# Fitting an antibody to the surface of Rpo5

How does a binder cover a surface where oily and charged groups lie side by side? This site on Rpo5, a DNA-directed RNA polymerase subunit from the DPANN group, mixes tyrosines with arginines and lysines along its strands, next to helices and proline-bearing loops. Covering it displaces water, so the polar groups buried along with the hydrophobic ones need new partners.

Target sequence: MEVLIKLLEHDLIPKHEILTPEGAEAVLKKYGVTRELMPQIKEKDPAIEEMKAKPGDIIKITRNNPVTGKSYYYRVVIEG

Starting antibody Fv: VH: QITLKESGPTLVKPTQTLTLTCTFSGFSLSTSEIGVSWIRQPPGKALEWLASIYPYDTKDYNPSLKSRLTVTKDTSKNQVVLTMTNMDPVDTATYYCARSDFQGFDYWGQGTLVTVSS VL: DIQMTQSPSSLSTSVGDRVTITCRASQDIDKLLAWYQQKPGKAPKLLIYDASNLQSGVASRFSGSGSGTDFTFTISSLQPEDVATYFCQQSFLIPRTFGQGTKLEIK

The two are predicted to dock like this:
């Protein structure tokens, strides 16, 4: 019985965080982008719904790879 | 085993609307990170991403084409549908659907060549 | 749009040689860079995601590194089956964009 794949599934759901307004603006400035150029996520998506994110919020998503370390990406919350 | 397959017309006249269906198996549109994307490749040219759709109806469109594109899904049939209006000869390309997450496109269909010609 | 510029545009080398291809993004994309292999008439195949992570089932001779704007793809020892076009792709911003490719040939 191959249990290893089941253990790895616990790491498939990355951490989601709502950035503060100041943190969001810092990200936009750092990367020279506007919210319209960011990938989107709907406010009712189960990954963020209980966080009560509002349209326009920026979500920081962290994936933690045990070999290569952390990587980050960002999504903008949209209505729906 | 994860597979995707594009289906639809291979010849379209200018101004017509193209409708392509991606039928996939071996996964479902059930987690927020896993979606399906449409990518095209004109003969001998670079790949161009068109659109992505995710389980909770998050959709991302290429802004240069957004007014012409609609992507929808039927989760119960494991299908995603791309509609592209006002086709032009410059839209002649191989159209792929691919399983995607926010990091890339890990499984691709074989592609379907769509020729736009009178 | 983020421009992805690859170098070189084509490369001809011998079996067993080390191959290095670079990709430069026109702005910081963190590590959200993937590498693909495409053979004529075939769909692309994902080799590397997140700049350095090897996709499952891909040979260990393929590797990637970099972050920010400058990325490197390496084949440690070229094999005959590696003849293909290789290209990078960023998923950091919309639109998701691809490099124009590097055509790799055997001398």
């Amino acid at each position: 019985m191959e249990v290893l794949i089941k253990l790895l599934e616990h790491d498939l759901i990355p951490k989601h965080e709502i950035l503060t307004p100041e943190g969001a603006e810092a990200v936009l400035k750092k990367y020279g982008v506007t919210r319209e150029l960011m990938p989107q996520i709907k406010e009712k998506d189960p990954a963020i719904e209980e966080m009560k994110a509002k349209p326009g919020d920026i979500i920081k998503i962290t994936r933690n790879n045990p070999v290569t370390g952390k990587s980050y990406y960002y999504r903008v919350v949209i209505e729906g | 085993q994860i597979t995707l397959k594009e289906s639809g017309p291979t010849l379209v006249k200018p101004t017509q609307t193209l409708t392509l269906t991606c039928t996939f198996s071996g996964f479902s549109l059930s987690t927020s990170e896993i979606g399906v994307s449409w990518i095209r490749q004109p003969p001998g040219k670079a790949l161009e991403w068109l659109a992505s759709i995710y389980p909770y109806d998050t959709k991302d469109y290429n802004p240069s084409l957004k007014s012409r594109l609609t992507v929808t899904k039927d989760t119960s049939k494991n299908q995603v549908v791309l509609t592209m209006t006002n086709m032009d000869p410059v839209d002649t390309a191989t159209y792929y659907c691919a399983r995607s997450d926010f990091q890339g496109f890990d499984y691709w269909g074989q592609g379907t060549l769509v020729t736009v010609s009178s | 749009d983020i421009q992805m510029t690859q170098s070189p545009s084509s490369l001809s080398t011998s079996v067993g040689d080390r191959v290095t291809i670079t990709c430069r993004a026109s702005q910081d994309i963190d590590k959200l860079l993937a590498w693909y292999q495409q053979k004529p008439g075939k769909a692309p195949k994902l080799l590397i995601y997140d700049a350095s992570n090897l996709q499952s089932g891909v040979a260990s001779r393929f590797s990637g590194s970099g972050s920010g704007t400058d990325f490197t793809f390496t084949i440690s020892s070229l094999q005959p089956e590696d003849v293909a076009t290789y290209f990078c792709q960023q998923s950091f911003l919309i639109p998701r964009t691809f490099g124009q490719g590097t055509k790799l040939e055997i001398k």

All structures and binding outcomes here are computational estimates, and none has been measured. Binder residues are marked HC (heavy chain) or LC (light chain), and unmarked residues belong to the target. Numbering runs sequentially along each chain. Each mutant is built on and compared with the reference, the best design so far.

## The HC loops and LC CDR1

Is HC P55→S/F102→Y/G104→S predicted to raise binding?

Result: It is. In CDR3, HC F102 rests against the target's strand residues Y73 and R75. Tyrosine keeps that aromatic packing and also reaches I61. HC positions 55 and 104 make no lasting contact before or after, and HC D57 loses a backbone hydrogen bond to K42. The broader packing may explain the gain, but the tyrosine is not tested alone. All three substitutions enter the reference.

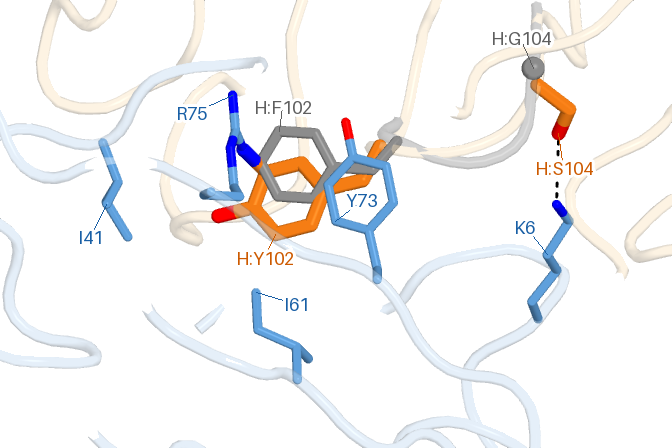
HC F102→Y/G104→S near target I61, Y73 and R75, with old side chains gray, new ones orange and target residues blue. Only one of the repeated predictions is pictured each time, with dashes for its possible hydrogen bonds; the text counts only contacts that most of the models share.

Should the HC S30→D/LC K31→N mutant be expected to bind more tightly than the reference?

Result: Yes, more tightly. LC K31 hydrogen-bonds to the backbone of T68 and K70, whereas the shorter, neutral asparagine bonds to S71. Nearby, LC D50 gains a hydrogen bond to N65, and LC N53 gains one to the V67 backbone. HC position 30 stays out of steady contact. A better-fitting polar network is a plausible cause, and both substitutions carry forward.

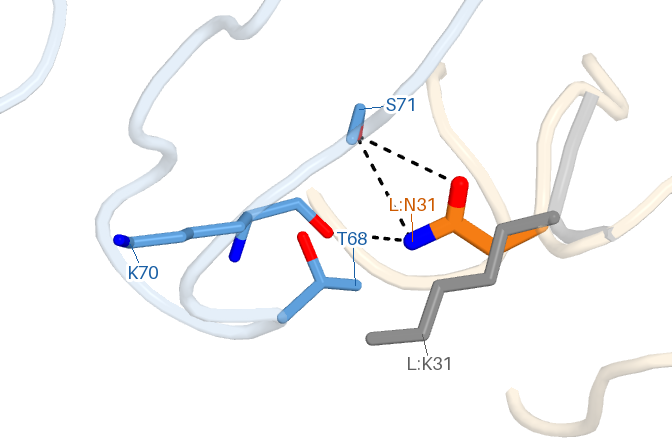
LC K31→N beside target T68, K70 and S71.

What is the predicted binding consequence of LC N31→H?

Result: Essentially unaltered binding. Histidine leans on S71 instead of hydrogen-bonding to it, and the new bonds to N65 and V67 disappear. Ring packing may offset those losses. The reference keeps asparagine.

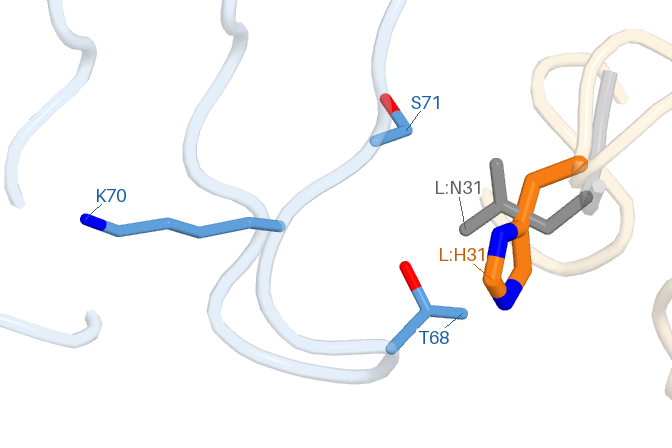
LC N31→H beside target T68, K70 and S71.

## LC CDR2 and the CDR3 loops

Is a gain, a loss or no change predicted from LC D50→E/I94→V?

Result: A large loss. The longer glutamate keeps the S71 hydrogen bond but trades contact with N65 for a salt bridge to R63. LC N31 loses its bond to S71, and LC N53 its bond to V67. Valine preserves the backbone bond to L37 and the packing against P39, so suspicion falls on the disturbed network around LC position 50.

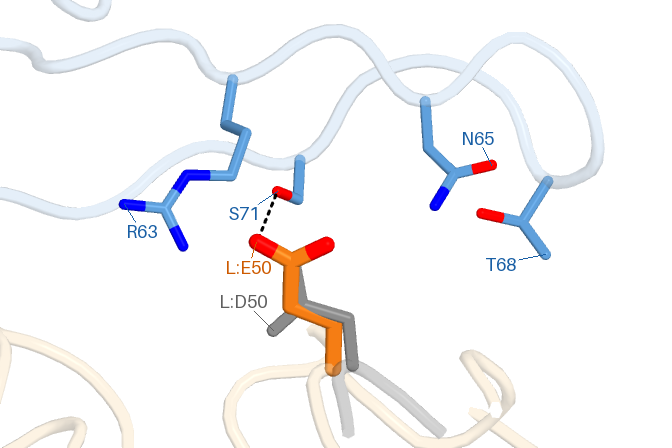
LC D50→E among target R63, N65, T68 and S71.

Does HC Y102→E/LC L93→Y raise predicted binding?

Result: It doesn't; it lowers it sharply. In the reference, HC Y102 lies against I61, Y73 and R75, and LC L93 meets loop residue V33. The mutant cannot be placed reliably, so its contacts are unknown. Exchanging a ring for a charge could be costly, as could crowding the leucine's site.

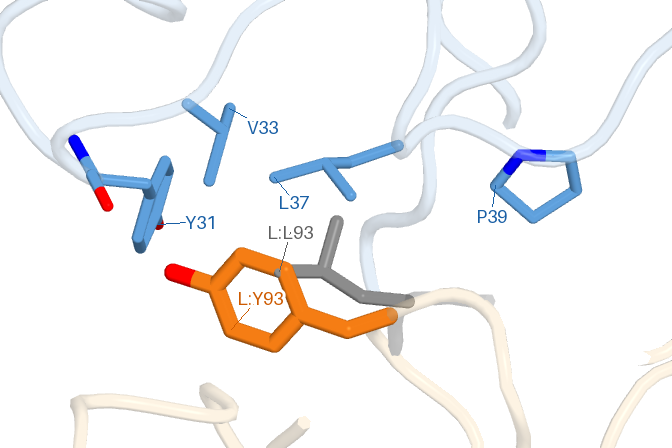
LC L93→Y laid onto the reference pose, near target Y31, V33, L37 and P39.

Is the HC D60→V/LC D50→Y/LC F92→L mutant expected to bind more tightly than the reference?

Result: No, far less tightly. HC D60 normally pairs with R75 and bonds to the Q40 backbone, LC D50 bonds to N65 and S71, and LC F92 sits against Y31 and Y74. No dependable binding geometry emerges for the mutant. Two carboxylates and the phenylalanine ring go at once, and their costs cannot be separated.

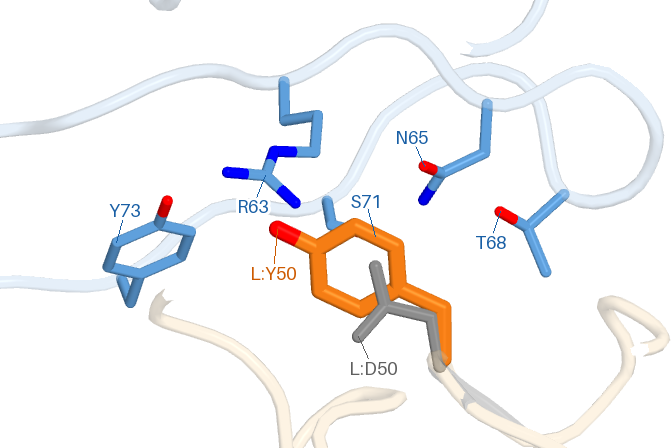
LC D50→Y laid onto the reference pose, near target R63, N65 and S71.

## The CDR1 loops and HC CDR2

What does HC S32→N/Y56→Q do to modelled binding?

Result: Greatly reduced binding. Both original residues grip one target loop, with HC S32 hydrogen-bonding to D45 and HC Y56 covering D45 and P46. The mutant's placement is uncertain. Aromatic faces suit proline rings, and a flexible glutamine may be a poor substitute, although the asparagine could also be responsible.

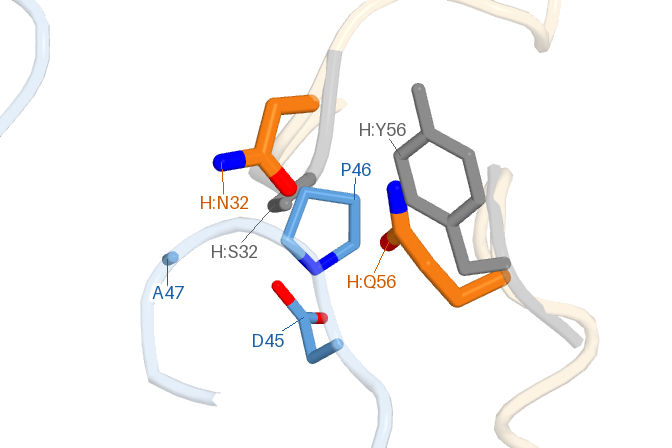
HC S32→N/Y56→Q beside target D45, P46 and A47.

Gain, loss or no change in predicted affinity from LC Q27→F/D30→I/L32→D?

Result: A large loss. LC Q27 and LC D30 both hydrogen-bond to helix residue Y31, the former through its backbone. Their replacements offer only packing, which the isoleucine extends to Y72. Aspartate gives up the contact of LC L32 with Y73, and the bonds from LC N31 to S71 and LC N53 to V67 vanish. The added hydrophobic contact apparently cannot repay all this.

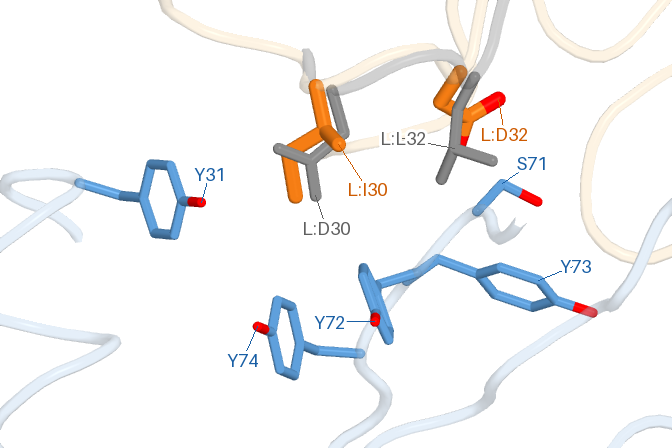
LC D30→I/L32→D near target Y31, Y72 and Y73.

Is HC Y56→F/LC D28→E predicted to raise binding?

Result: It isn't; predicted binding falls. Phenylalanine still covers D45 and P46, and glutamate still touches Y31, so the local contacts do not explain the drop. Elsewhere HC E33 gains a salt bridge to R63, while LC CDR2 loses its contacts with N65 and V67, which may contribute.

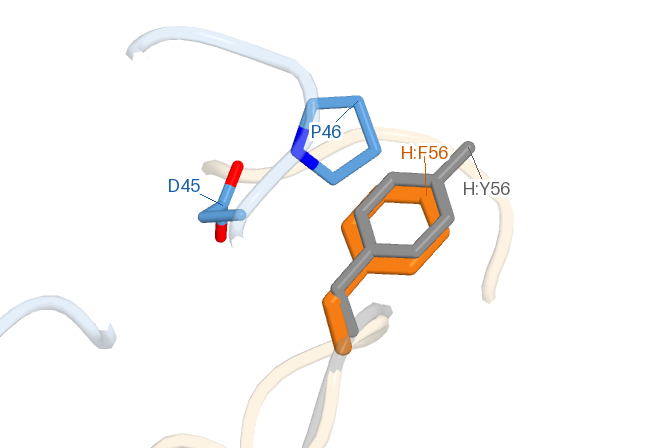
HC Y56→F beside target D45 and P46.

Is the HC K59→N mutant modelled to bind more tightly than the reference?

Result: No, less tightly. Either side chain only grazes Q40, but the neighbours change. HC D57 exchanges its salt bridge with K42 for a backbone hydrogen bond, and HC T58 loses both I41 and the K42 backbone. The lysine may help indirectly by positioning CDR2 along this strand.

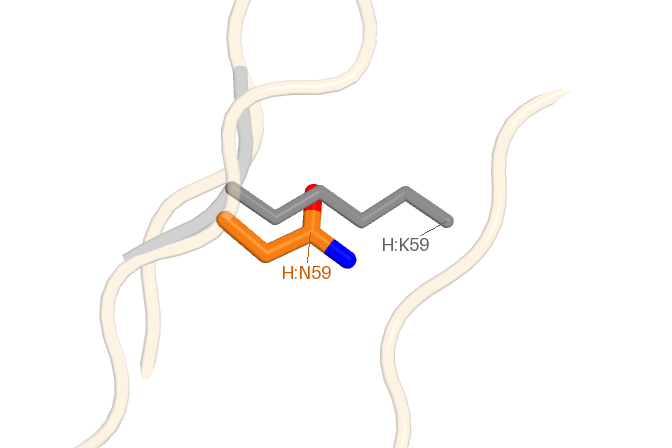
HC K59→N, with no target residue close enough to be drawn.

What is the computed effect of HC Y54→D/Y56→T/Y102→W on binding?

Result: About the same binding. Tryptophan keeps I61 and Y73, leaves R75 and spreads onto P14 and R63. Threonine gives up the packing on D45 and P46 but makes a backbone hydrogen bond to K42, while aspartate loses a glancing contact with R75. HC D57 and HC T58 also lose their bonds to K42. Gains and losses may cancel, and the reference stands.

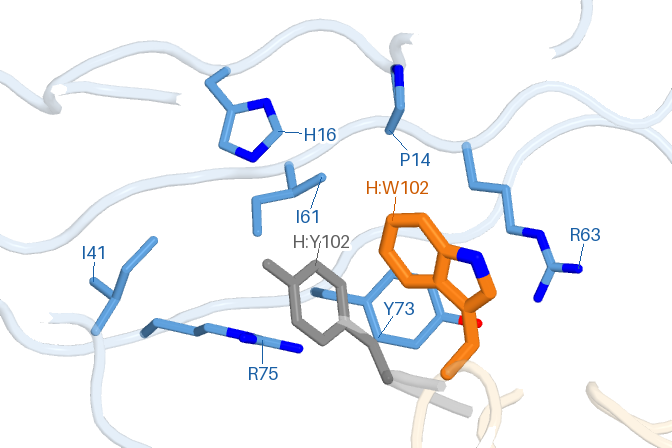
HC Y102→W among target P14, I61, R63, Y73 and R75.

## The CDR3 loops and HC CDR2

Is a gain, a loss or no change expected from LC L93→Y/I94→T?

Result: A large loss. LC L93 contacts V33, while LC I94 rests on P39 and bonds backbone to backbone with L37. The mutant yields no trustworthy pose. Both mutants carrying LC L93→Y fare badly, which suggests that tyrosine is too bulky here, though neither isolates it. Threonine also brings a hydroxyl to a nonpolar contact.

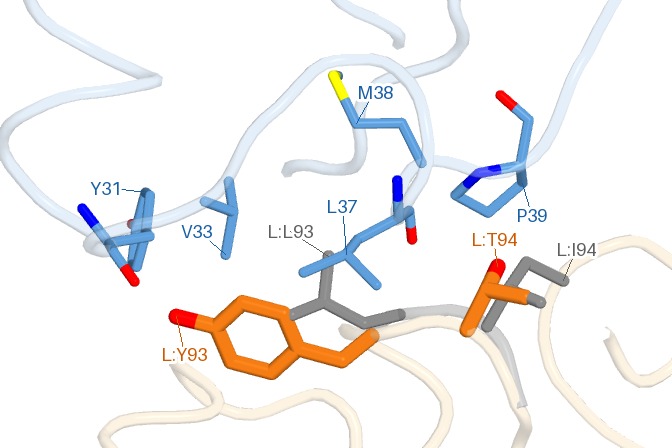
LC L93→Y/I94→T laid onto the reference pose, near target V33, L37 and P39.

Does HC T58→A/D60→G/Y102→F raise computed binding?

Result: It doesn't; it lowers it greatly. HC T58 and HC D60 hydrogen-bond to the target backbone at K42 and Q40, and the aspartate also pairs with R75. The new contacts are unresolved, but alanine and glycine have no polar side chains to offer. Phenylalanine at HC 102 already packs against Y73 and R75 in the starting design, so the CDR2 changes seem the likelier cause.

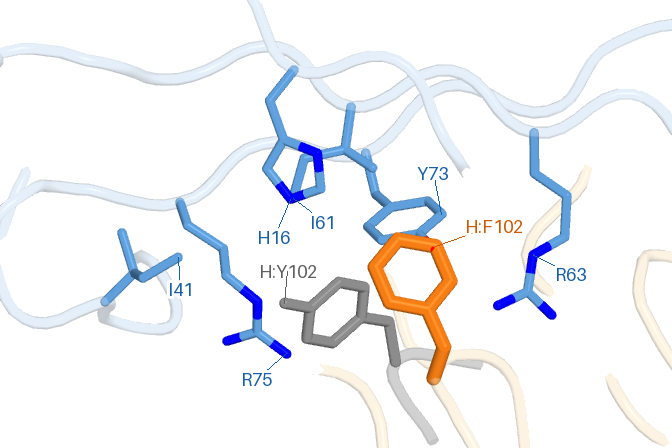
HC Y102→F laid onto the reference pose, near target I61, Y73 and R75.

## The LC loops and HC CDR1

Is the LC D50→S/N53→Q/L54→K mutant predicted to bind more tightly than the reference?

Result: No, less tightly. Serine drops the aspartate's bonds to N65 and S71. Glutamine keeps a bond to T68 and adds one to N65, but loses the V67 backbone. Lysine merely brushes E2, where leucine has no steady contact. The missing carboxylate is a plausible cost, perhaps partly covered by the glutamine.

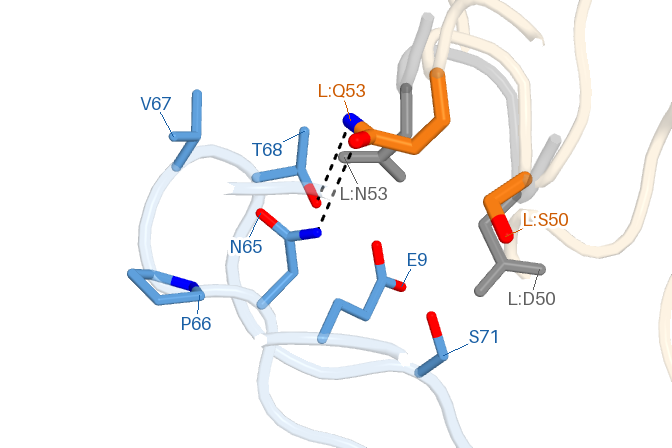
LC D50→S/N53→Q near target N65, V67, T68 and S71.

What is the predicted binding consequence of HC S32→V?

Result: Reduced binding. Valine has no hydroxyl to donate a hydrogen bond to D45 and touches L7 instead, while HC T58 slips off I41. This lone substitution suggests that a polar partner for the acidic loop residue is worth more than a small hydrophobic contact.

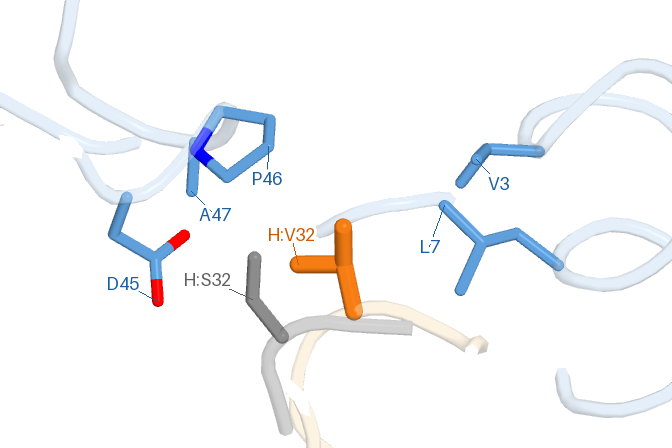
HC S32→V near target L7, D45 and P46.

Gain, loss or no change in modelled binding from LC N53→K?

Result: A large loss. Lysine still lies against N65 but lacks the asparagine's hydrogen bonds to T68 and the V67 backbone. LC D50 also loses its bonds to N65 and S71. A long, positively charged side chain seems to upset the surrounding network of short polar groups.

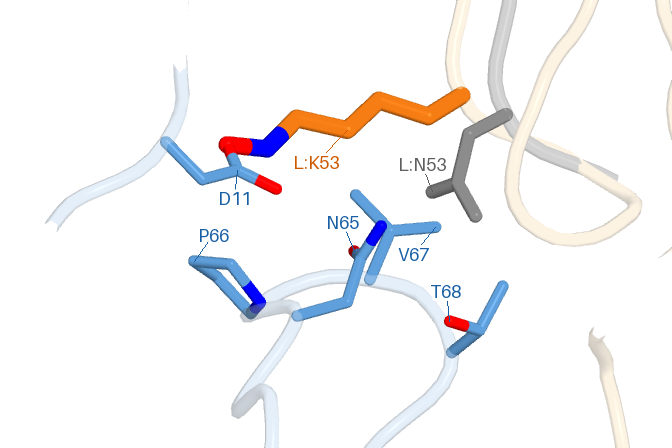
LC N53→K beside target N65, V67 and T68.

Is LC S91→K predicted to raise binding?

Result: It is. This CDR3 serine has no steady contact, whereas lysine reaches Y73, packing against it and forming a hydrogen bond. Its charge comes close to the similarly charged R63, a cost that is apparently outweighed. HC E33 gains a salt bridge to R75, LC L93 reaches L37, and HC Q103 moves from Y73 to P39, although HC T58 loses I41. The substitution is kept.

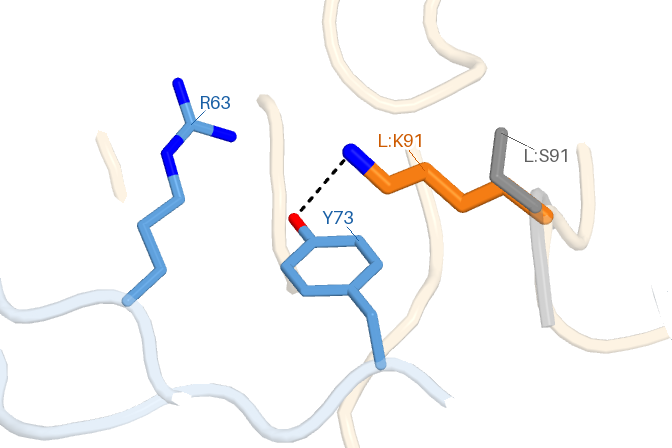
LC S91→K beside target R63 and Y73.

## The whole interface

The best design combines HC S30→D/P55→S/F102→Y/G104→S with LC K31→N/S91→K. It is predicted to bind far better than the starting Fv, and its interface is modelled with confidence.

Final sequence: VH: QITLKESGPTLVKPTQTLTLTCTFSGFSLDTSEIGVSWIRQPPGKALEWLASIYSYDTKDYNPSLKSRLTVTKDTSKNQVVLTMTNMDPVDTATYYCARSDYQSFDYWGQGTLVTVSS VL: DIQMTQSPSSLSTSVGDRVTITCRASQDIDNLLAWYQQKPGKAPKLLIYDASNLQSGVASRFSGSGSGTDFTFTISSLQPEDVATYFCQQKFLIPRTFGQGTKLEIK

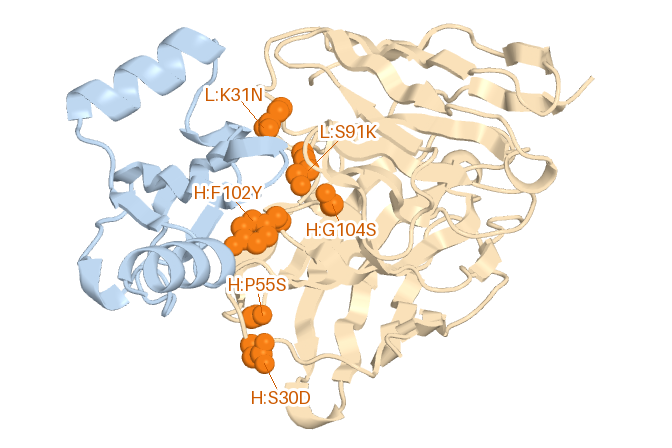
The whole final complex, with the target pale blue, the binder pale orange and side chains that differ from the start as orange spheres.

What does this target want from a binder? Around Y73, the predictions favor packing combined with polar groups: an aromatic ring at HC 102, leucine at LC 32, and a lysine at LC 91 long enough to reach the target's tyrosine. Toward Y31, V33 and P39, they favor keeping the aromatic LC F92 and the aliphatic LC L93 and LC I94. Of these positions, only LC 91 is tested alone.

The polar stretches mostly favor short hydrogen-bonding side chains. LC D50 and LC N53 face the segment from R63 to S71, with asparagine or histidine at LC 31. HC S32 meets D45, and HC D57 and HC T58 hold K42, apparently supported by HC K59. HC Y56 and HC D60 are prudent to retain, although the former is replaced without net cost in one combination and the latter is not among the final contacts.

The predictions argue against lysine at LC 53, valine at HC 32 and asparagine at HC 59. With less certainty, they also argue against replacing LC D50, enlarging LC L93 to tyrosine, or trading the hydrogen bonds to Y31 for hydrophobic bulk.